# Mutating a nanobody against 4-carboxymuconolactone decarboxylase

The target is 4-carboxymuconolactone decarboxylase from Pseudomonadota.

Target sequence: MSDKVNPVDQAIADALRVYDVVPQFSRLRQDVLMGDVWQQPELSPRVRSMVTCTVLAVLGKIEDLGAHLRKAEENGVTVEELRGMIVQIAFYAGWPTGLGFARAALPFLEKDAAQN

Starting nanobody, numbered sequentially like the target: QVQLQESGGGLVQPGGSLRLSCAASGSISSILSMGWYRQAPGKQRELVAAIYSDGRTDYADSVKGRFTISRDNAKNTVYLQMNSLKPEDTAVYYCTADDIKRFEIYWGQGTQVTVSS

A model of the two together, with the target as the first chain:
């Protein structure tokens, strides 16, 4: 009966409502974030995803981190690179932060381990 | 995931008009906007027009007053009416959809628009 069991889907619905009522935010997302920042050649999309995932992990933005880990995989970040990022983050941003990143990355890490 | 099917490109004389269509199928519940980008040979792609889920529109300065984006919600189809076409409008036009759940812009196959006499 209830269709609101998934917190991720609720967060997306809320985000769409925000973009509706804050038009400048939606315009800047499209024109600048998506259309400019992510299009610049200095960093490949793969590297941009690694940076973005690291920042989100350090700031504790776990819902956004999950989406960006999926994007990172699509952009070519490997599971081996994710393992390296976990350790690097733990030593520069603290062990709990590295563990938080690792927990968000479990679906990708465990999928690879099951295939081996 | 969203699939995009484009149509309507072609060859037209300066001052002429074309109408591009883009039909979306699949799940659109997380789509913030649909729109059109274009890329001319040797240039970076650029946003041409967008229509947001609430009906707001946005246009590149170079096409304001000449191009109009619209949406048929019953058909999940977005249209780009291009009037007063100039040789500078020659490009491949791509339909796009911005999926905020996947942090992804989906791209159509592209349709060639050529403006020449």
């Amino acid at each position: 009966m209830s269709d609101k069991v998934n917190p991720v889907d609720q967060a997306i619905a809320d985000a769409l409502r925000v973009y509706d009522v804050v038009p400048q935010f939606s315009r800047l997302r499209q024109d600048v974030l998506m259309g400019d920042v992510w299009q610049q050649p200095e960093l490949s999309p793969r590297v941009r995803s690694m940076v973005t995932c690291t920042v989100l992990a350090v700031l504790g933005k776990i819902e956004d981190l999950g989406a960006h880990l999926r994007k990172a995989e699509e952009n070519g970040v490997t599971v081996e690179e994710l393992r390296g990022m976990i350790v690097q983050i733990a030593f520069y941003a603290g062990w709990p932060t590295g563990l938080g990143f690792a927990r968000a990355a479990l679906p990708f890490l465990e999928k690879d381990a099951a295939q081996n | 995931q969203v699939q995009l099917q484009e149509s309507g490109g072609g060859l037209v004389q300066p001052g002429g008009s074309l109408r591009l269509s883009c039909a979306a199928s699949g799940s659109i519940s997380s789509i913030l906007s649909m729109g059109w980008y274009r890329q001319a040979p040797g240039k970076q792609r650029e946003l041409v027009a967008a229509i947001y889920s609430d009906g707001r529109t946005d246009y590149a300065d170079s096409v304001k007053g000449r191009f109009t984006i619209s949406r048929d919600n019953a058909k999940n189809t977005v249209y780009l009416q291009m009037n007063s076409l100039k040789p500078e409008d020659t490009a491949v036009y791509y339909c796009t959809a911005d999926d905020i759940k996947r942090f992804e812009i989906y791209w159509g196959q592209g349709t060639q628009v050529t403006v020449s006499s």

All structures and outcomes here are computed predictions, with no experimental check.

## Step 1: S29V+S53N+F103T

What does S29V+S53N+F103T do to the starting design, the first baseline?

Result: It is predicted to be harmful. In the baseline, the binder's S29 (CDR1) grazes target L16, S53 (CDR2) hydrogen-bonds to target D20, and F103 (CDR3) rests against target M34, W38, H68 and K71. The variant cannot be placed reliably. Threonine may be too small to replace the aromatic ring, though any of the mutations could be responsible.

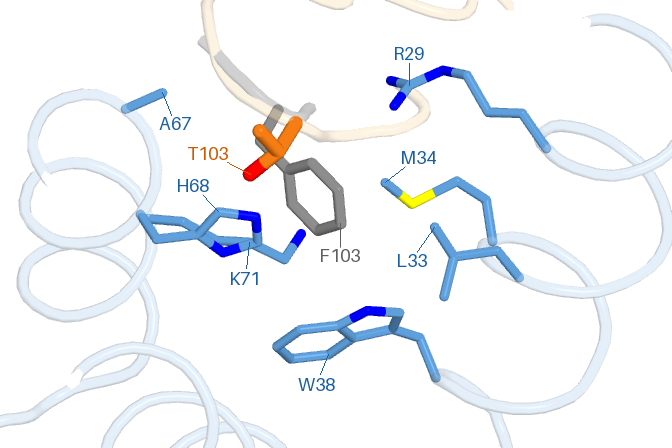
F103T, with the old side chain in gray, the new one in orange and target residues, including M34, W38, H68 and K71, in blue. Dashes in these pictures mark polar contacts in a single prediction; the description keeps to bonds found in a majority of the models.

## Step 2: S33H+R102L+F103Y

How does S33H+R102L+F103Y fare?

Result: This combination is expected to hurt. The binder's S33 (CDR1) hydrogen-bonds to target Q30, while R102 (CDR3) forms a salt bridge with target E74 despite the like-charged R70 nearby. Leucine cannot make that bridge, and positions 33 and 103 both gain bulk. No dependable pose emerges to separate these effects.

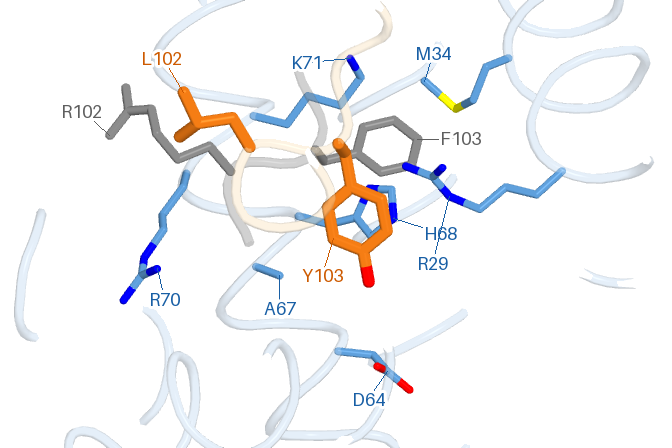
F103Y and R102L near target M34, H68, R70 and K71.

## Step 3: D54S+D98R+I100N

What happens with D54S+D98R+I100N?

Result: The change is predicted to be damaging, and the binding position becomes uncertain. D54S removes a CDR2 charge close to the like-charged target D20. In CDR3, however, D98R puts a positive charge where aspartate pairs with target R29, and I100N puts a polar group against target I12, A15, L16 and Y19. Either could outweigh any relief near D20.

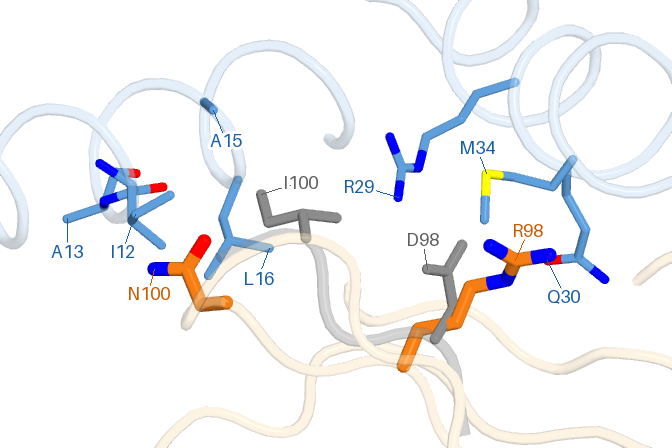
I100N and D98R, overlaid on the baseline pose, near target I12, L16 and R29.

## Step 4: D58E+F103Y

What is the effect of D58E+F103Y?

Result: The pair is predicted to be harmful. The binder's D58 (CDR2) lies against target R27 and near the like-charged D31. Glutamate lengthens the side chain without removing that charge, while tyrosine adds a hydroxyl to the ring at 103. The variant has no trustworthy pose.

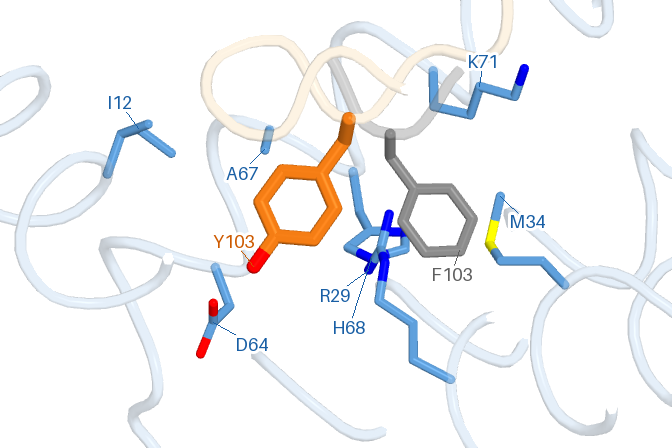
F103Y, overlaid on the baseline pose, near target M34, H68 and K71.

## Step 5: F103Y

What does F103Y do alone?

Result: It is expected to hurt. The added hydroxyl is enough to leave the complex poorly defined, which suggests that the site formed by target M34, W38, H68 and K71 has little room for it or no suitable partner. F103Y could therefore account for steps 2 and 4 by itself.

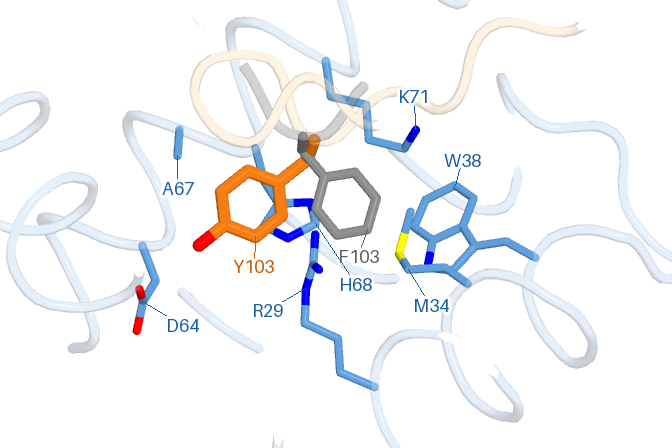
F103Y among target M34, W38, H68 and K71.

## Step 6: R56Y

How does R56Y compare with the baseline?

Result: It is predicted to be damaging. This CDR2 arginine lies on target P23 and hydrogen-bonds to target S26 and the backbone of Y19. With tyrosine, no convincing pose is found, perhaps because a rigid ring cannot reproduce arginine's flexible reach and hydrogen bonding.

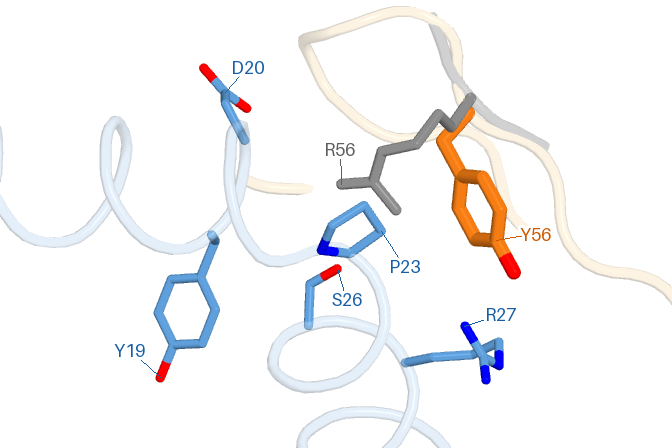
R56Y, overlaid on the baseline pose, near target Y19, P23 and S26.

## Step 7: R102W

What follows from R102W?

Result: The mutation is predicted to be harmful. Tryptophan removes the binder's positive charge beside target R70, but it also gives up the salt bridge to target E74. The pose becomes unreliable, possibly through the lost pairing or the added bulk.

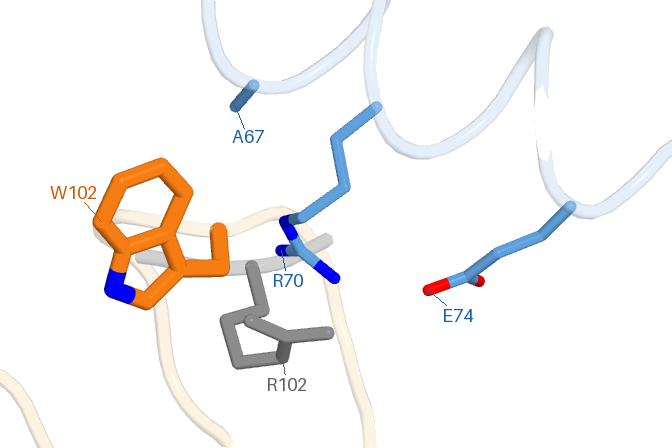
R102W beside target A67, R70 and E74.

## Step 8: A50T+K101M

How does A50T+K101M perform?

Result: It is expected to hurt, and the variant finds no clear position. The binder's A50 (CDR2) only brushes target Q30, whereas K101 (CDR3) pairs with target D9 and lies against I12. Methionine keeps a long side chain without the charge, so the missing salt bridge is a plausible cause, though A50T may contribute.

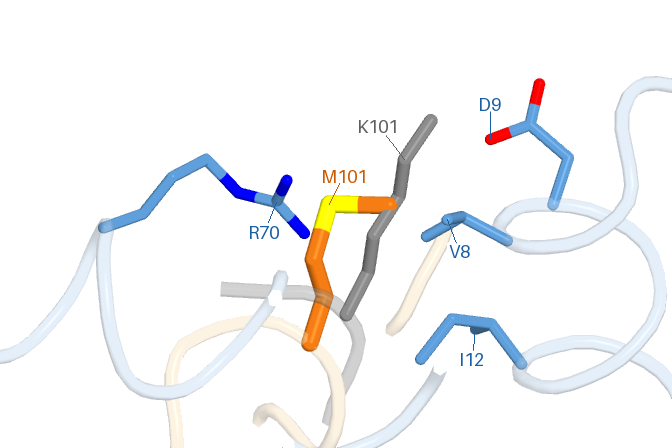
K101M near target V8, D9 and I12.

## Step 9: K101N+R102K

What does K101N+R102K bring?

Result: The pair is predicted to be damaging. Asparagine is too short and lacks the charge to mimic the binder lysine's contacts with target D9 and I12. Lysine at 102 could in principle still pair with target E74, but the pose is too uncertain to tell. The starting design remains the baseline.

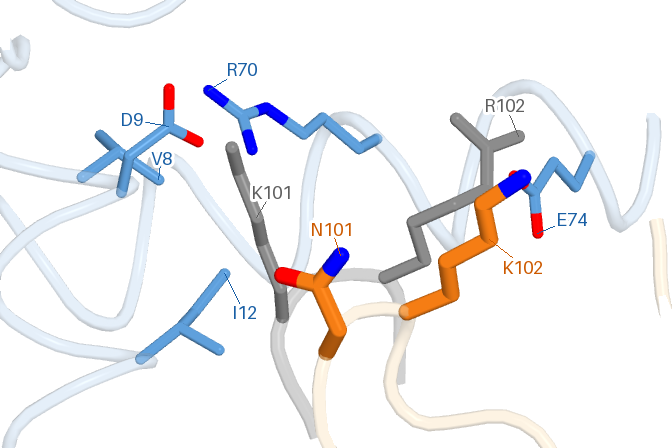
K101N and R102K near target D9, I12, R70 and E74.

## Step 10: S29T+S33Y

What happens when CDR1 receives S29T+S33Y?

Result: This is predicted to be harmful. Threonine is a modest change at a position with only marginal contact to target L16. Tyrosine replaces the small serine bonded to target Q30 and may crowd it, as histidine may in step 2. Without a reliable pose, that remains an inference.

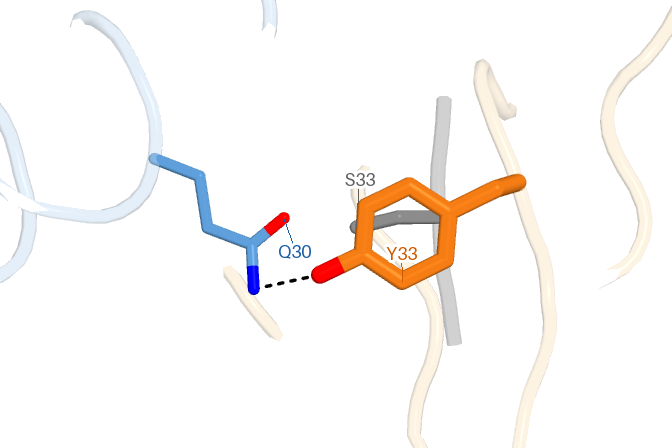
S33Y beside target Q30.

## Step 11: K101R+I105L

How does K101R+I105L fare?

Result: It is predicted to be helpful and becomes the baseline. Both CDR3 positions keep their partners: R101 pairs with target D9 and lies against I12, and L105 touches target M34 as isoleucine does. The binder's R102 also no longer sits close to target R70. Less repulsion may help, but the contacts do not reveal which mutation matters.

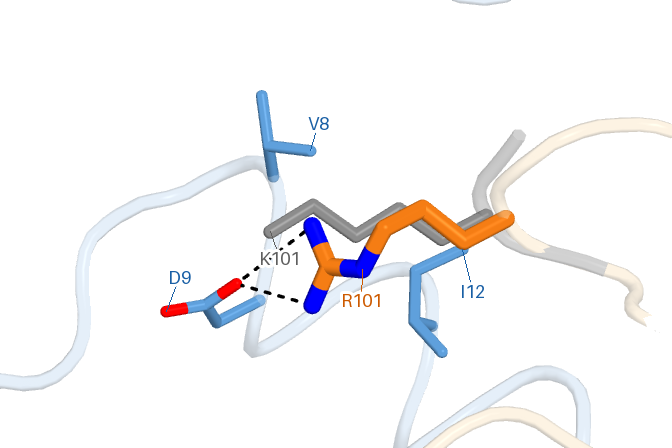
K101R near target V8, D9 and I12.

## Step 12: Y52E+I100L+E104Q

What is the effect of Y52E+I100L+E104Q?

Result: It is predicted to be very damaging. In the baseline, the binder's Y52 (CDR2) lies on target S26 and hydrogen-bonds to Q30, I100 nestles against target I12, A15, L16 and R29, and E104 (CDR3) pairs with target K71 near the like-charged E74. The variant removes a ring, reshapes a hydrophobic contact and neutralizes a salt bridge partner. It has no credible pose, and the cause cannot be narrowed down.

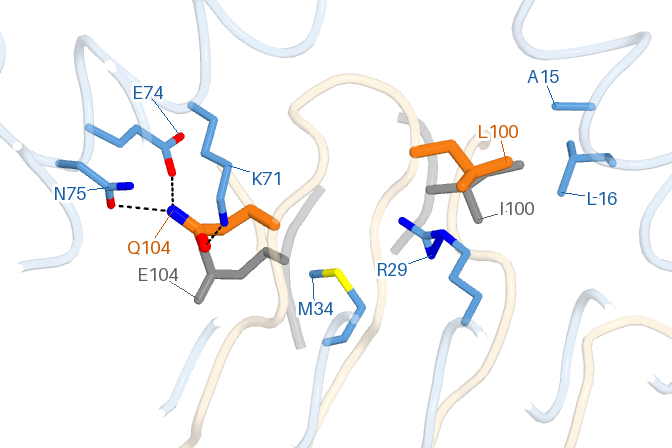
I100L and E104Q near target L16, R29, K71 and E74.

## Step 13: S53R

What does S53R do?

Result: The design is predicted to bind more tightly, and R53 joins the baseline. Where serine offers a hydrogen bond to target D20, arginine forms a salt bridge and lies against both D20 and L16. Charge and reach together apparently outweigh the losses elsewhere: the binder's Y37 no longer bonds to the backbone of target Q30, and its D54 stops packing against D20.

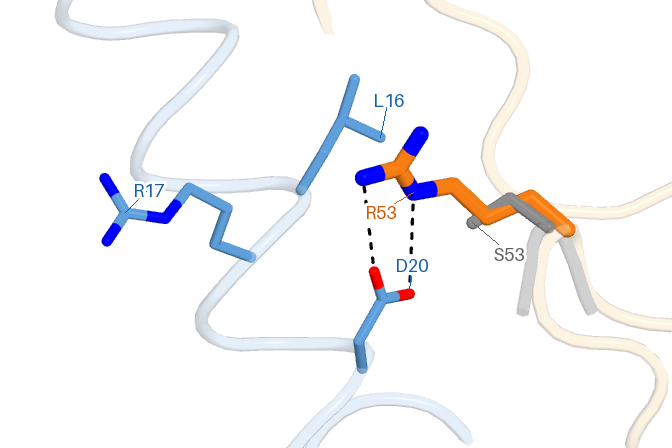
S53R near target L16, R17 and D20.

## Step 14: R53K

How does R53K compare?

Result: This variant is predicted to bind more weakly, so arginine stays. Lysine still touches target L16 but loses both the packing and the salt bridge with D20, against which the binder's D54 settles again. Positive charge alone seems insufficient, and arginine's longer, forked side chain probably reaches the carboxylate better.

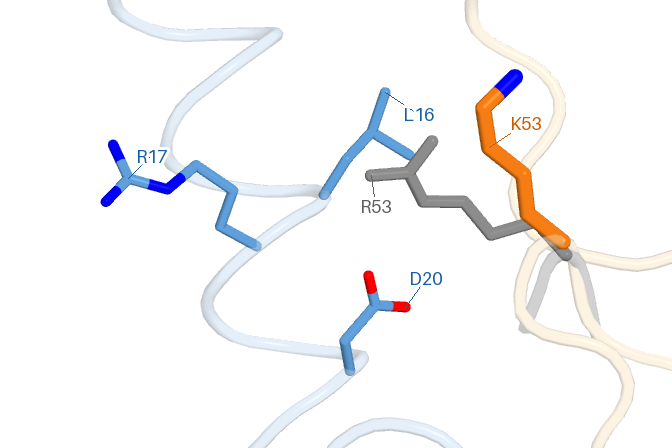
R53K near target L16, R17 and D20.

## Step 15: Y52D+I100V

What follows from Y52D+I100V?

Result: The pair is expected to hurt. Aspartate gives up tyrosine's contact with target S26 and finds no lasting partner. The smaller valine keeps target L16 and Y19 but loses I12, A15 and R29. The binder's R56 also trades its hydrogen bonds to target Y19 and S26 for one to the D20 backbone, and D54 replaces R53 in packing against D20. Either shortened side chain could explain the decline.

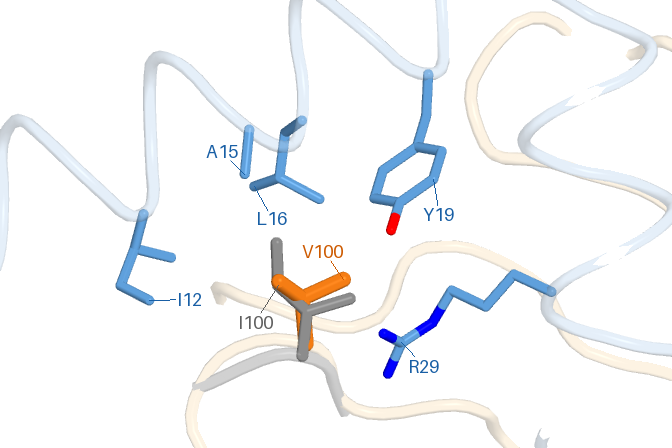
I100V among target I12, A15, L16, Y19 and R29.

## Step 16: S33G+Y52R+L105Y

How does S33G+Y52R+L105Y perform?

Result: It is predicted to be advantageous and becomes the baseline. Glycine gives up serine's hydrogen bond to target Q30. R52 leaves target S26, lies along R27 and Q30, hydrogen-bonds to Q30 and forms a salt bridge with D31. Y105 extends the contact with target M34 to Q30 and G35.

Elsewhere, the backbone of the binder's own M34 bonds to target Q30, D98 touches Q30, and L32 reaches target R29. The binder's R53 loses its packing on target D20, R56 loses its bond to target Y19, and the like-charge contact between D54 and D20 disappears. Glycine may make room for a closer fit around Q30, but no mutation can be credited individually.

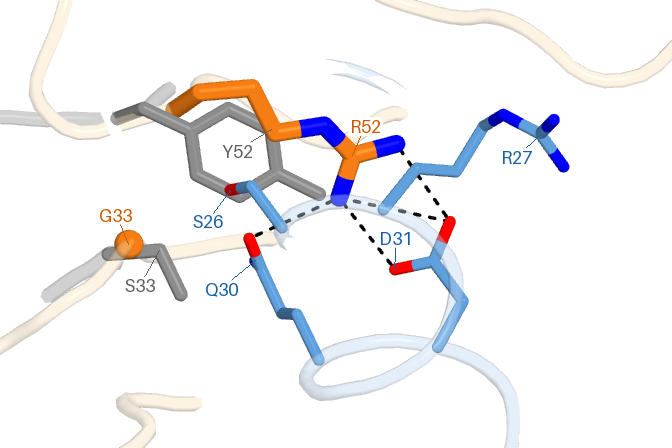
Y52R and S33G near target S26, R27, Q30 and D31.

## The design with S33G+Y52R+S53R+K101R+I105Y

Which design is best overall?

The step 16 design is predicted to be far better than the start, and its interface is modelled with confidence.

Final sequence: QVQLQESGGGLVQPGGSLRLSCAASGSISSILGMGWYRQAPGKQRELVAAIRRDGRTDYADSVKGRFTISRDNAKNTVYLQMNSLKPEDTAVYYCTADDIRRFEYYWGQGTQVTVSS

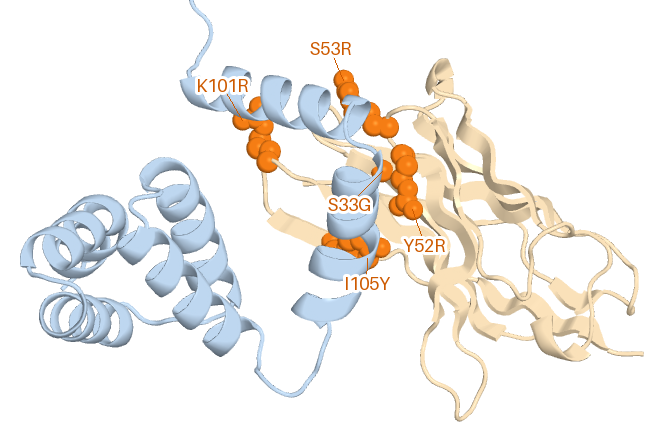
The whole final complex, with the target in pale blue, the binder in pale orange and side chains that differ from the start as orange spheres.

## What does this target want from a binder?

The predictions favor long, positive side chains facing the target's aspartates: binder R53 at D20, R52 at D31 and R101 at D9. The evidence is clearest at 53, where arginine outperforms both serine and lysine in single mutations. The binder's acidic D98 and E104 complement target R29 and K71.

For packing, they favor phenylalanine at 103, against target L33, M34, W38, H68 and K71, and isoleucine at 100, against target I12, L16 and R29. A small residue at 33 and tyrosine at 105 appear to suit the surface around target Q30, though they are tested only together with R52.

The predictions disfavor F103Y, R56Y, R102W and R53K, each harmful alone in its baseline. On weaker evidence from combinations, they also argue against acidic residues at 52, bulky ones at 33, neutral ones at 101, reversing the charge at 98 and replacing I100.